# Swapping side chains on a nanobody against UDP-glucose 6-dehydrogenase

The target is UDP-glucose 6-dehydrogenase from Bacillaceae, possibly a single domain of it: MKVTVAGAGYVGLVTSACLAELGHEVTCIDIQKEKIDMLQCGRSPIYEPGLEPLLEKNLHNKQLNFTMNPYDAYSKAELIFIAVGIPEQHDGSADLKYIHVVAHTIAHYIEQDVIVCTKSTVPVGTNELIQQIIDSRKPPNLQAEVVANPGFLREGTAIIDFFHEDRIVIGTSDPKMAAFMEHFYQPLQIPIFKTDIRSAEIIKYASNAFLETKINFINEIASICENAGANIEEVANALGLDRRIGPHVLNSNKMKTNSHYEKTYSY

The binder is a nanobody, and this is its starting sequence: QVQLVESGGGLVQAGGSLRLSCAASGFTFSISIMAWYRQAPGKEREWVAAILADSDVTKYADSVKGRFTISRDNAKNTVYLQMNSLKPEDTAVYYCYVLAGGQYWGQGTQVTVSA

A model of the two together, with the target as the first chain:
Amino acid sequence: MKVTVAGAGYVGLVTSACLAELGHEVTCIDIQKEKIDMLQCGRSPIYEPGLEPLLEKNLHNKQLNFTMNPYDAYSKAELIFIAVGIPEQHDGSADLKYIHVVAHTIAHYIEQDVIVCTKSTVPVGTNELIQQIIDSRKPPNLQAEVVANPGFLREGTAIIDFFHEDRIVIGTSDPKMAAFMEHFYQPLQIPIFKTDIRSAEIIKYASNAFLETKINFINEIASICENAGANIEEVANALGLDRRIGPHVLNSNKMKTNSHYEKTYSY
Amino acid sequence: QVQLVESGGGLVQAGGSLRLSCAASGFTFSISIMAWYRQAPGKEREWVAAILADSDVTKYADSVKGRFTISRDNAKNTVYLQMNSLKPEDTAVYYCYVLAGGQYWGQGTQVTVSA
């Protein structure tokens, strides 16, 4: 399938490399010339275990290419993943400028029907905004349907996570789009959870927030154990045997780094 | 043509150990992602463990973490699954898996853990 990935950041590069390794014809587009030049030489601007060898292999066999040219990226695309960054503004709100630019560019350069998937973590309502932007600017004879498809990749294991996620979340109100995405992901044999767009946007946020809450809770218990002379590891292990709680993210010993913005999630 | 041949399955008592091997050919093994999956009777095939070409990076399903170890020998084009502290619920057909311009599966090897 001809797949375009918008954004050559962490999520975009991992998505591009993995889809190309699955046999898709992948084009990754970014606006940063220095980044694209580096990637076109097979060099990754980021470190992720397994990423650079996949990029180099798939460039060589022409399953993957990098471009700054939106006509080359979007005109023949059958499926587009939006993986651009969503920075926080000074007032704490999400900066949607990159999303807005990508949506405008897609609408301008598509020449056939396309499905547009958001991989970026976005505020509730953002997928509907993208749909509105595209619909208002695309050729009226073309169909461009926006589907929420948030990712759950972790730094250090992202390549493995892509192929072995607990579930794939698809947010759409159109049964045809749900069926298309189910078929697209079927080779991975990962359970697909189909829901509406707003629920899909919240599932990503809620998953991260709940894991962060579990980390904060077990750290509070670790402090109590330290003061009382109790064994935090034994307490956490026994706590995790309760099926209502489960064993995950209960180990305070792994506090040195958290991929959810530095410190909130260990490993 | 990608070929994956599993071996090392068999019958073992609970608490015992087995080592599975998968001989691979027909692709560039040294840069490929290798994994083990299993399928118990009446269940969906499930992922067990994966290893990147850099053998320092591994991941395990929670049900096997701490008991199973995946490893690879790039010189022999072979991936291994060391299974310790086996439980009856580990009874399944174990499949070798590779990602090499597509997903490929071996024929599988039966592991049976008796109570």
């Amino acid at each position: 399938m001809k797949v375009t990935v918008a954004g050559a950041g962490y999520v975009g590069l991992v998505t591009s490399a993995c889809l190309a390794e699955l046999g898709h014809e992948v084009t990754c587009i970014d606006i940063q010339k220095e980044k694209i030049d580096m990637l076109q030489c097979g060099r990754s601007p980021i470190y992720e275990p397994g990423l650079e060898p996949l990029l180099e292999k798939n460039l060589h066999n022409k399953q993957l290419n990098f471009t700054m040219n939106p006509y080359d990226a979007y005109s023949k695309a059958e499926l587009i993943f939006i993986a651009v960054g969503i920075p926080e503004q000074h007032d704490g709100s999400a900066d949607l400028k990159y999303i807005h630019v990508v949506a405008h560019t897609i609408a301008h350069y598509i020449e056939q029907d396309v499905i547009v998937c958001t991989k970026s973590t976005v505020p509730v309502g953002t997928n509907e905004l993208i749909q509105q932007i595209i619909d208002s600017r695309k050729p009226p004879n073309l169909q461009a349907e926006v589907v929420a498809n948030p990712g759950f990749l972790r730094e250090g294991t992202a390549i493995i996570d892509f192929f072995h996620e607990d579930r794939i979340v698809i947010g759409t109100s159109d049964p045809k789009m749900a069926a298309f995405m189910e078929h697209f992901y079927q080779p991975l044999q990962i359970p697909i959870f189909k829901t509406d767009i707003r629920s899909a946007e919240i599932i990503k946020y809620a998953s991260n927030a709940f894991l962060e809450t579990k980390i904060n809770f077990i750290n509070e218990i670790a402090s109590i154990c330290e003061n009382a002379g109790a064994n935090i590891e034994e307490v956490a292990n026994a706590l995790g045997l309760d099926r209502r709680i489960g064993p995950h993210v209960l180990n305070s010993n792994k506090m040195k780094t958290n991929s959810h913005y530095e410190k909130t999630y260990s490993y | 043509q990608v070929q994956l041949v599993e071996s090392g399955g068999g019958l073992v008592q609970a608490g015992g150990s087995l080592r599975l091997s998968c001989a691979a050919s027909g692709f560039t093994f040294s840069i490929s992602i290798m994994a083990w999956y299993r399928q118990a009777p009446g269940k969906e095939r499930e992922w067990v463990a994966a290893i990147l070409a850099d053998s320092d990076v591994t991941k395990y399903a929670d049900s096997v973490k701490g008991r199973f170890t995946i490893s690879r020998d790039n010189a022999k084009n072979t991936v291994y699954l060391q299974m310790n502290s086996l439980k009856p619920e580990d009874t399944a057909v174990y499949y070798c898996y590779v990602l090499a311009g597509g997903q490929y599966w071996g024929q599988g090897t039966q592991v049976t853990v008796s109570a």

Both chains are numbered sequentially from their first residue, so nanobody numbers may differ from the usual antibody schemes. The structures and the binding outcomes below are all computed; nothing here has been measured.

The site on the target mixes greasy and charged surface. Helices supply Glu21, Leu22, Leu54, Lys57, Ile159, Ile160, Asp161 and Phe163, while loops add Pro49, His164, Gln189 and His248. In the starting model, the nanobody's CDR2 lies over Pro49 and the two isoleucines, its CDR3 meets Glu21, Leu22 and Phe163, and framework residues Tyr37 and Trp47 contact His164. Each variant below is compared with the best design so far, called the baseline.

1. What does a larger, aromatic side chain do at Val57 in CDR2, as in V57Y? It is predicted to diminish binding, so the baseline stays. Val57 is a compact, greasy residue resting against the target's Pro49. The model finds no dependable placement for Tyr57, so its new contacts can't be read. Tyrosine's extra bulk may be hard to fit here.

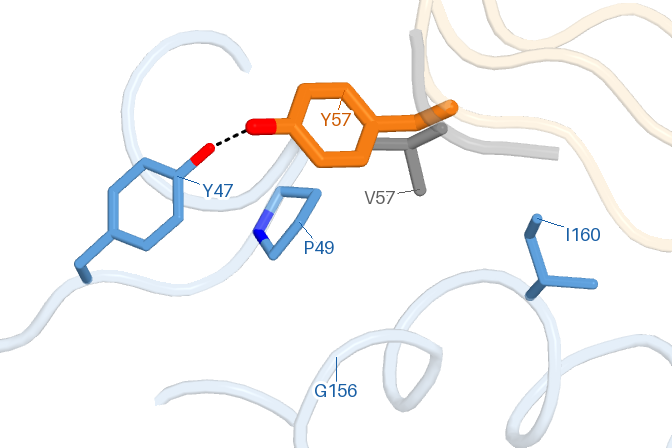
V57Y in close-up, with the old side chain in gray, the new one in orange and target residues Pro49, Gly156 and Ile160 among those in blue. Each close-up shows one of several predicted models, with close polar atoms joined by dashes; the discussion ignores those that don't recur across predictions.

2. Does position 59, also in CDR2, need its long, charged side chain, or will a short polar one do, as in K59S? By the model, the variant is less likely to bind, and the baseline is kept. Lys59 forms a salt bridge with the target's Asp161 and lies against Ile160, despite having the like-charged Arg154 nearby. Ser59 has no reliable modelled position. Serine is short and uncharged, so it cannot replace that salt bridge, which probably matters.

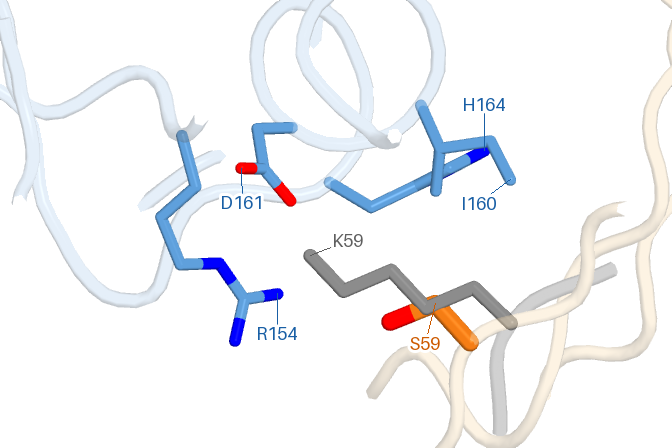
K59S in close-up, with target residues Arg154, Ile160, Asp161 and His164.

3. Ser32 in CDR1 has no lasting contact with the target; what does a slightly larger polar residue do there, as in S32N? The predicted binding is about level with the baseline, which stays in place. Asn32 makes only glancing contact with the target's Glu21 and Lys57. Elsewhere, the binder's Ala50 now touches His164 and its Trp105 touches Gln189. Such light contacts at position 32 would fit the lack of change.

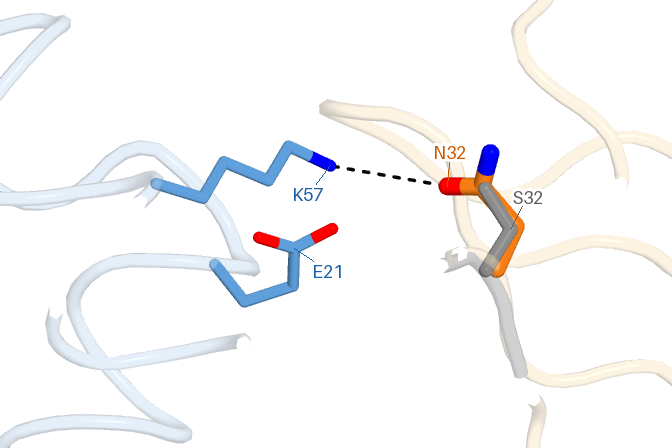
S32N in close-up, with target residues Glu21 and Lys57.

4. How does CDR2 position 52 take a negative charge, as in L52E? The modelled interface deteriorates, and the baseline is unchanged. Leu52 sits against the target's Pro49, Ile159 and Ile160, a thoroughly greasy set of neighbors. The pose for Glu52 is too uncertain to interpret. A charged side chain is likely to be a poor match for such a surface.

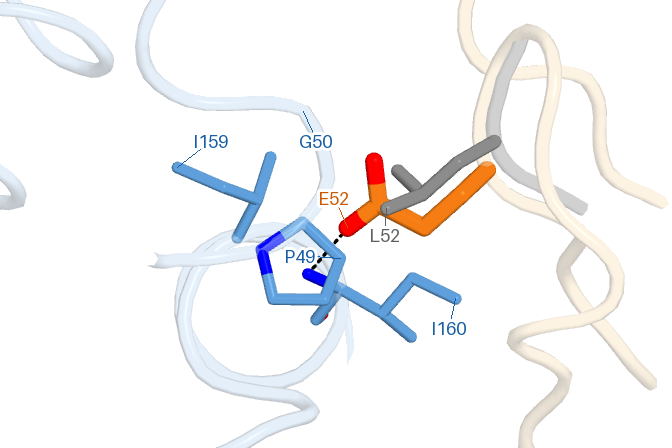
L52E in close-up, with target residues Pro49, Ile159 and Ile160.

5. If the same position stays greasy but turns aromatic, as in L52F, what follows? This variant too is predicted to bind more weakly than the baseline, which remains. Leu52 starts from the same contacts with Pro49, Ile159 and Ile160, and the model cannot place Phe52 with confidence. Phenylalanine is still hydrophobic, so its larger, flat ring may be what suits this spot less well.

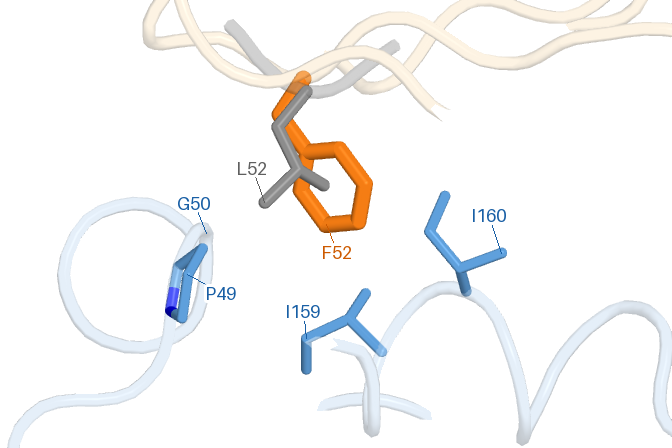
L52F in close-up, with target residues Pro49, Ile159 and Ile160.

6. Can Gly102 in CDR3 carry a long, positively charged side chain, as in G102K? Binding is predicted to drop, leaving the baseline as it was. Gly102 meets the target through its backbone, which hydrogen-bonds with the backbone of Glu21. No trustworthy position emerges for Lys102. Its charge is opposite to that of Glu21, but a long side chain may be hard to fit where the two backbones come so close.

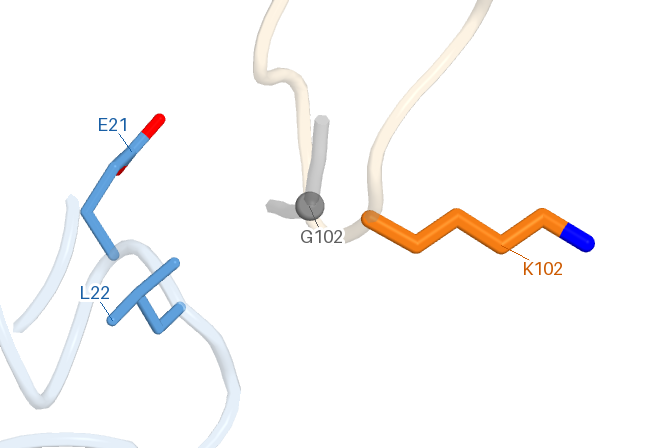
G102K in close-up, with target residues Glu21 and Leu22.

7. Leu99, another CDR3 residue, lies against the target's Glu21 and Phe163; what does a positive charge do there, as in L99R? The variant is less likely to bind than the baseline, by the model, and is not carried forward. Arg99 lacks a confident placement. Glu21 might be expected to attract it, yet any such gain does not seem to make up for losing a greasy side chain beside Phe163.

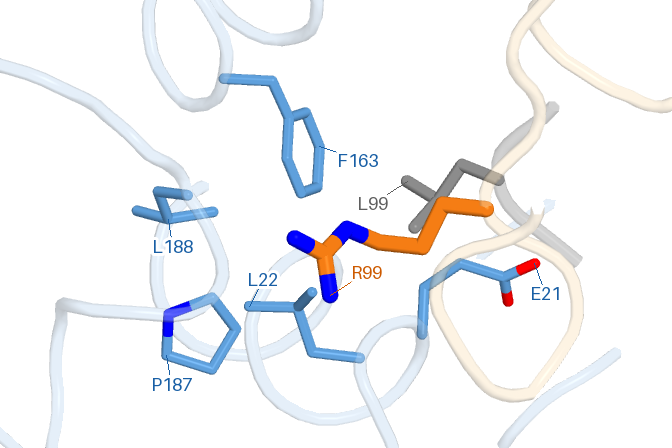
L99R laid onto the earlier design's pose, with target residues Glu21, Leu22 and Phe163.

8. Ala50 is a small CDR2 residue touching the target's Ile160; what does a large aromatic one do in its place, as in A50Y? The modelled interface gets worse, and the baseline holds. The model does not settle on a believable position for Tyr50, so no new contact can be credited or blamed. The likeliest reason is size, since tyrosine is far bigger than alanine.

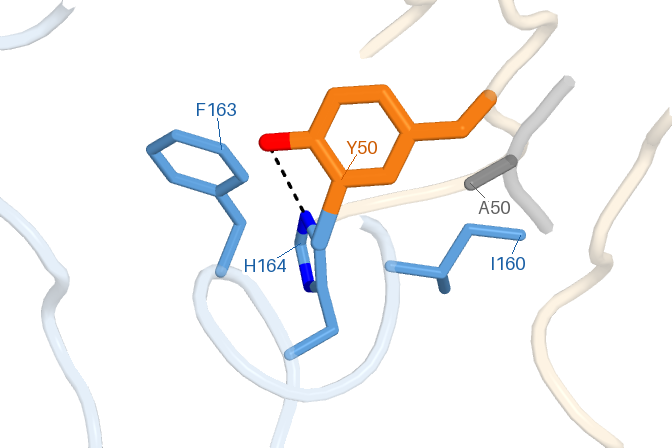
A50Y in close-up, with target residues Ile160, Phe163 and His164.

9. What if Leu99 is trimmed rather than charged, as in L99A? This is also predicted to diminish binding, and the baseline stays. Leucine's contacts with Glu21 and Phe163 are the ones at stake, and the modelled pose of Ala99 is not firm enough to show what remains of them. Alanine is greasy but short, so it probably covers less of Phe163.

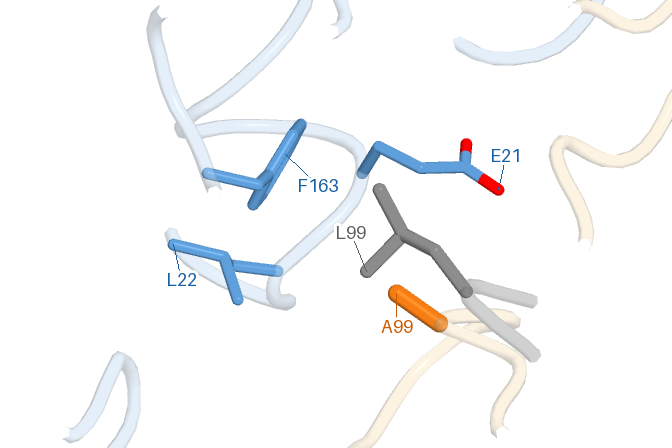
L99A laid onto the earlier design's pose, with target residues Glu21, Leu22 and Phe163.

10. Does an aromatic ring without tyrosine's hydroxyl behave differently at position 57, as in V57F? It does not: the variant is predicted to bind more weakly than the baseline, which is retained. Val57 again starts against Pro49, and Phe57 has no clear modelled placement. As both aromatic residues fall short, the ring's size looks a likelier problem than the hydroxyl.

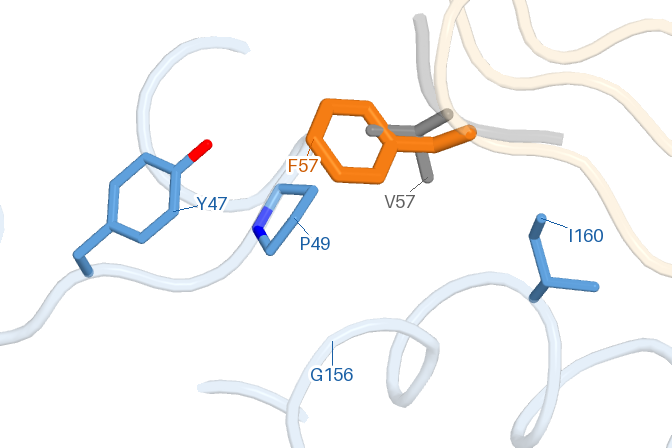
V57F in close-up, with target residues Pro49, Gly156 and Ile160.

11. What happens when position 50 loses its side chain altogether, as in A50G? Predicted binding hardly moves, and the baseline is kept. Ala50 rests on the target's Ile160, while Gly50 only grazes it. The methyl group therefore seems to contribute little, in keeping with its small size.

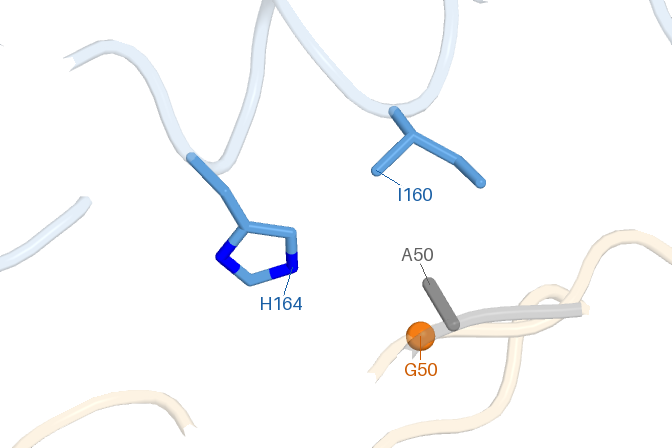
A50G in close-up, with target residues Ile160 and His164.

12. Can a smaller, partly polar side chain stand in for Leu52, as in L52T? The model expects weaker binding, so the baseline does not change. The contacts at risk are again those with Pro49, Ile159 and Ile160, and the placement of Thr52 is unclear. Threonine offers less greasy surface than leucine, which may explain the loss.

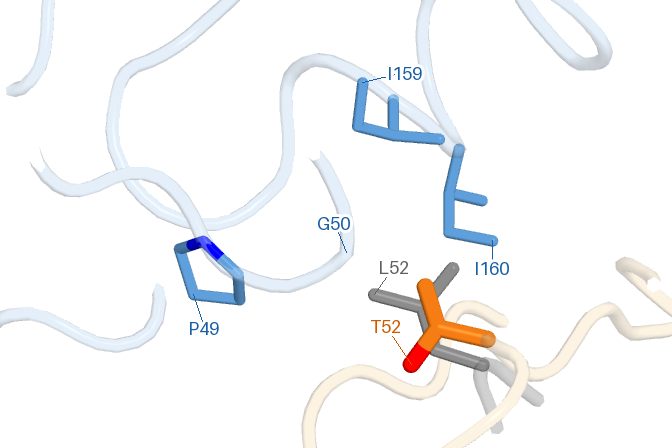
L52T in close-up, with target residues Pro49, Ile159 and Ile160.

13. Tyr97 in CDR3 only brushes the target's Phe163; what does a larger aromatic residue do there, as in Y97W? The variant is predicted to bind more tightly and becomes the new baseline. Trp97 lies firmly against both Phe163 and His164. Its broader aromatic surface is a natural partner for these two ring-bearing residues, and probably accounts for the gain.

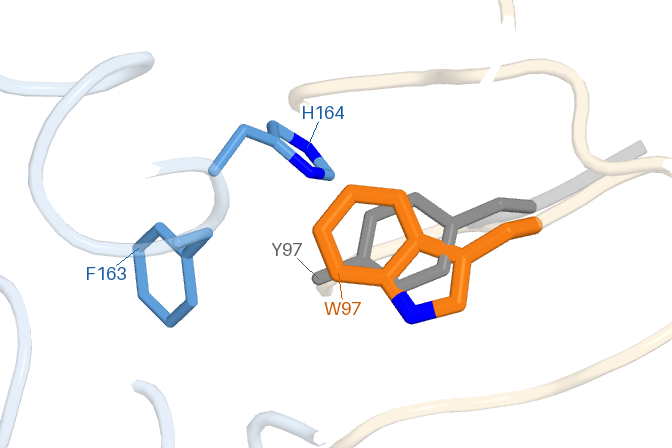
Y97W in close-up, with target residues Phe163 and His164.

14. With Trp97 in place, what does S32N do now? This time it is predicted to boost binding by a large margin, and it joins Trp97 in the baseline. Asn32 now rests on the target's Leu54 and hydrogen-bonds to Lys57. Nearby, Phe29 packs against Lys57, and the backbone of Ser30 hydrogen-bonds to it as well. These firmer contacts fit the gain, but they don't show why the same mutation did so little before Trp97 was present.

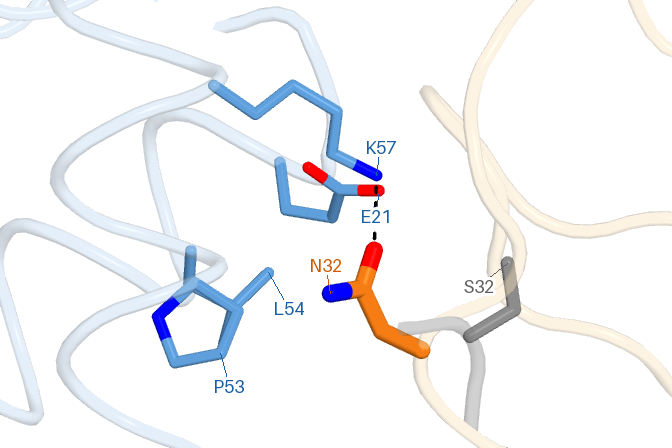
S32N in the Trp97 background, with target residues Glu21, Leu54 and Lys57.

15. Could a greasy side chain serve at position 59, as in K59V? Predicted binding falls steeply, and the baseline stands. Lys59 still has its salt bridge with Asp161 and its contact with Ile160. Val59 cannot be placed reliably. Valine might suit Ile160, but it has no charge to offer Asp161, and serine at this position had the same shortcoming.

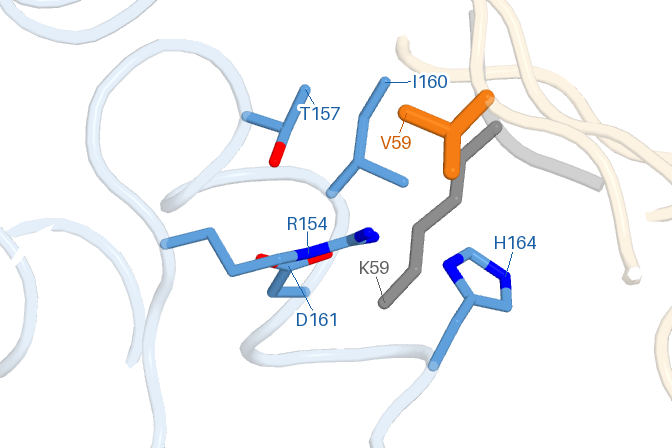
K59V in close-up, with target residues Arg154, Ile160, Asp161 and His164.

16. Is it asparagine's polarity or merely its bulk that counts at position 32, as tested by N32V? The modelled interface deteriorates, so Asn32 remains in the baseline. Val32 keeps the contact with Leu54 and adds one with Glu21, but the hydrogen bond to Lys57 is gone. Lys59 gains a hydrogen bond to the backbone of the target's His164, without rescuing the variant. Polarity appears to matter here.

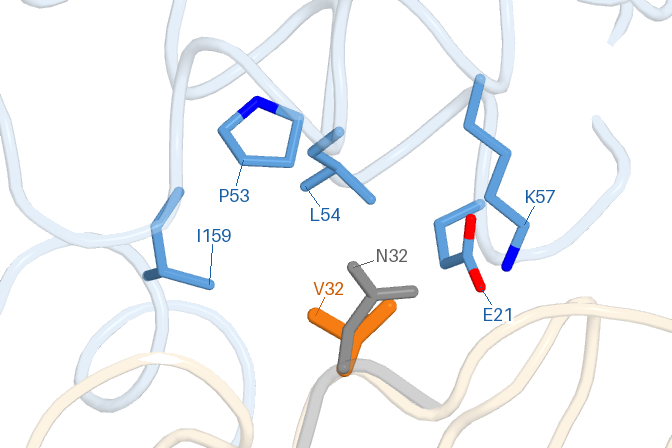
N32V in close-up, with target residues Glu21, Leu54 and Lys57.

17. Phe29 in CDR1 packs on the target's Lys57; what does a small, negatively charged residue do instead, as in F29D? The variant is more likely to bind, by the model, and becomes the baseline. The contacts alone don't explain this: Asp29 touches Lys57 and Asn61 only lightly, and Val57 loses a contact with Thr157. Aspartate's charge is opposite to that of Lys57, so a favorable attraction is possible, though no salt bridge is seen.

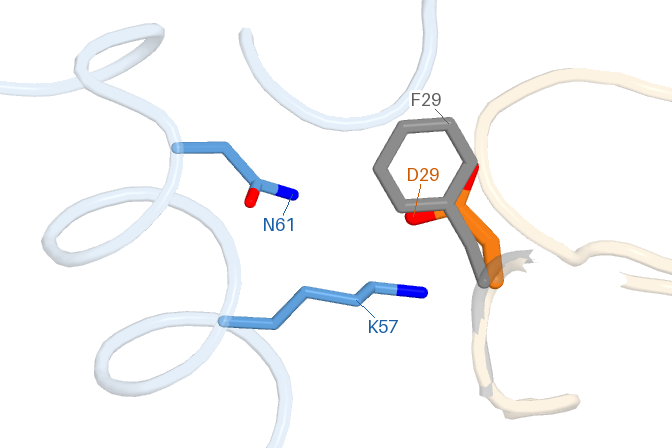
F29D in close-up, with target residues Lys57 and Asn61.

The best design combines Y97W, S32N and F29D, and is predicted to bind far better than the starting nanobody: QVQLVESGGGLVQAGGSLRLSCAASGFTDSINIMAWYRQAPGKEREWVAAILADSDVTKYADSVKGRFTISRDNAKNTVYLQMNSLKPEDTAVYYCWVLAGGQYWGQGTQVTVSA

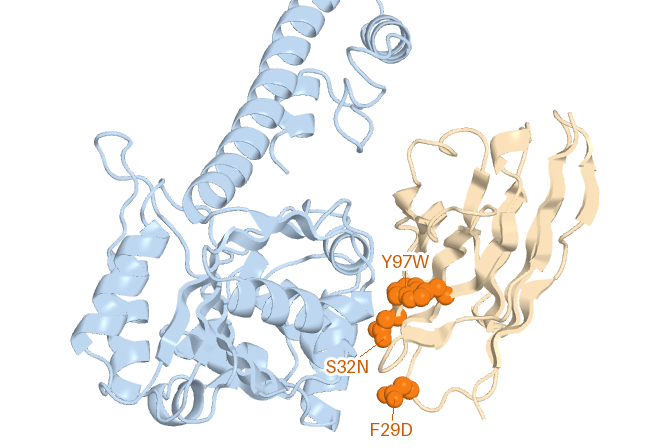
The whole final complex, with the target in pale blue, the binder in pale orange and the changed side chains as orange spheres.

What, then, does this target want from a binder? The predictions favor a greasy center. Position 52 does best with leucine, facing Pro49, Ile159 and Ile160, as charged, aromatic and smaller polar replacements all fall short. Leucine also suits position 99, beside Glu21 and Phe163, where both arginine and alanine do worse. At 97, tryptophan is favored over tyrosine, against Phe163 and His164.

Around that center, charge and polarity need matching. Position 59 calls for lysine, to pair with Asp161. Position 32 favors asparagine, which can reach Leu54 and Lys57, though its benefit was clear only once Trp97 was present. Aspartate at 29 is favored near Lys57, for reasons that remain less certain.

Space matters too. Keep position 50 small, since alanine and glycine come out level while tyrosine does worse. Keep valine at 57 rather than an aromatic ring, and glycine at 102, where the backbone meets Glu21. Tyr37, Trp47, Asp62 and Gln103 also make contacts in the final model, but they were never varied, so their importance remains open.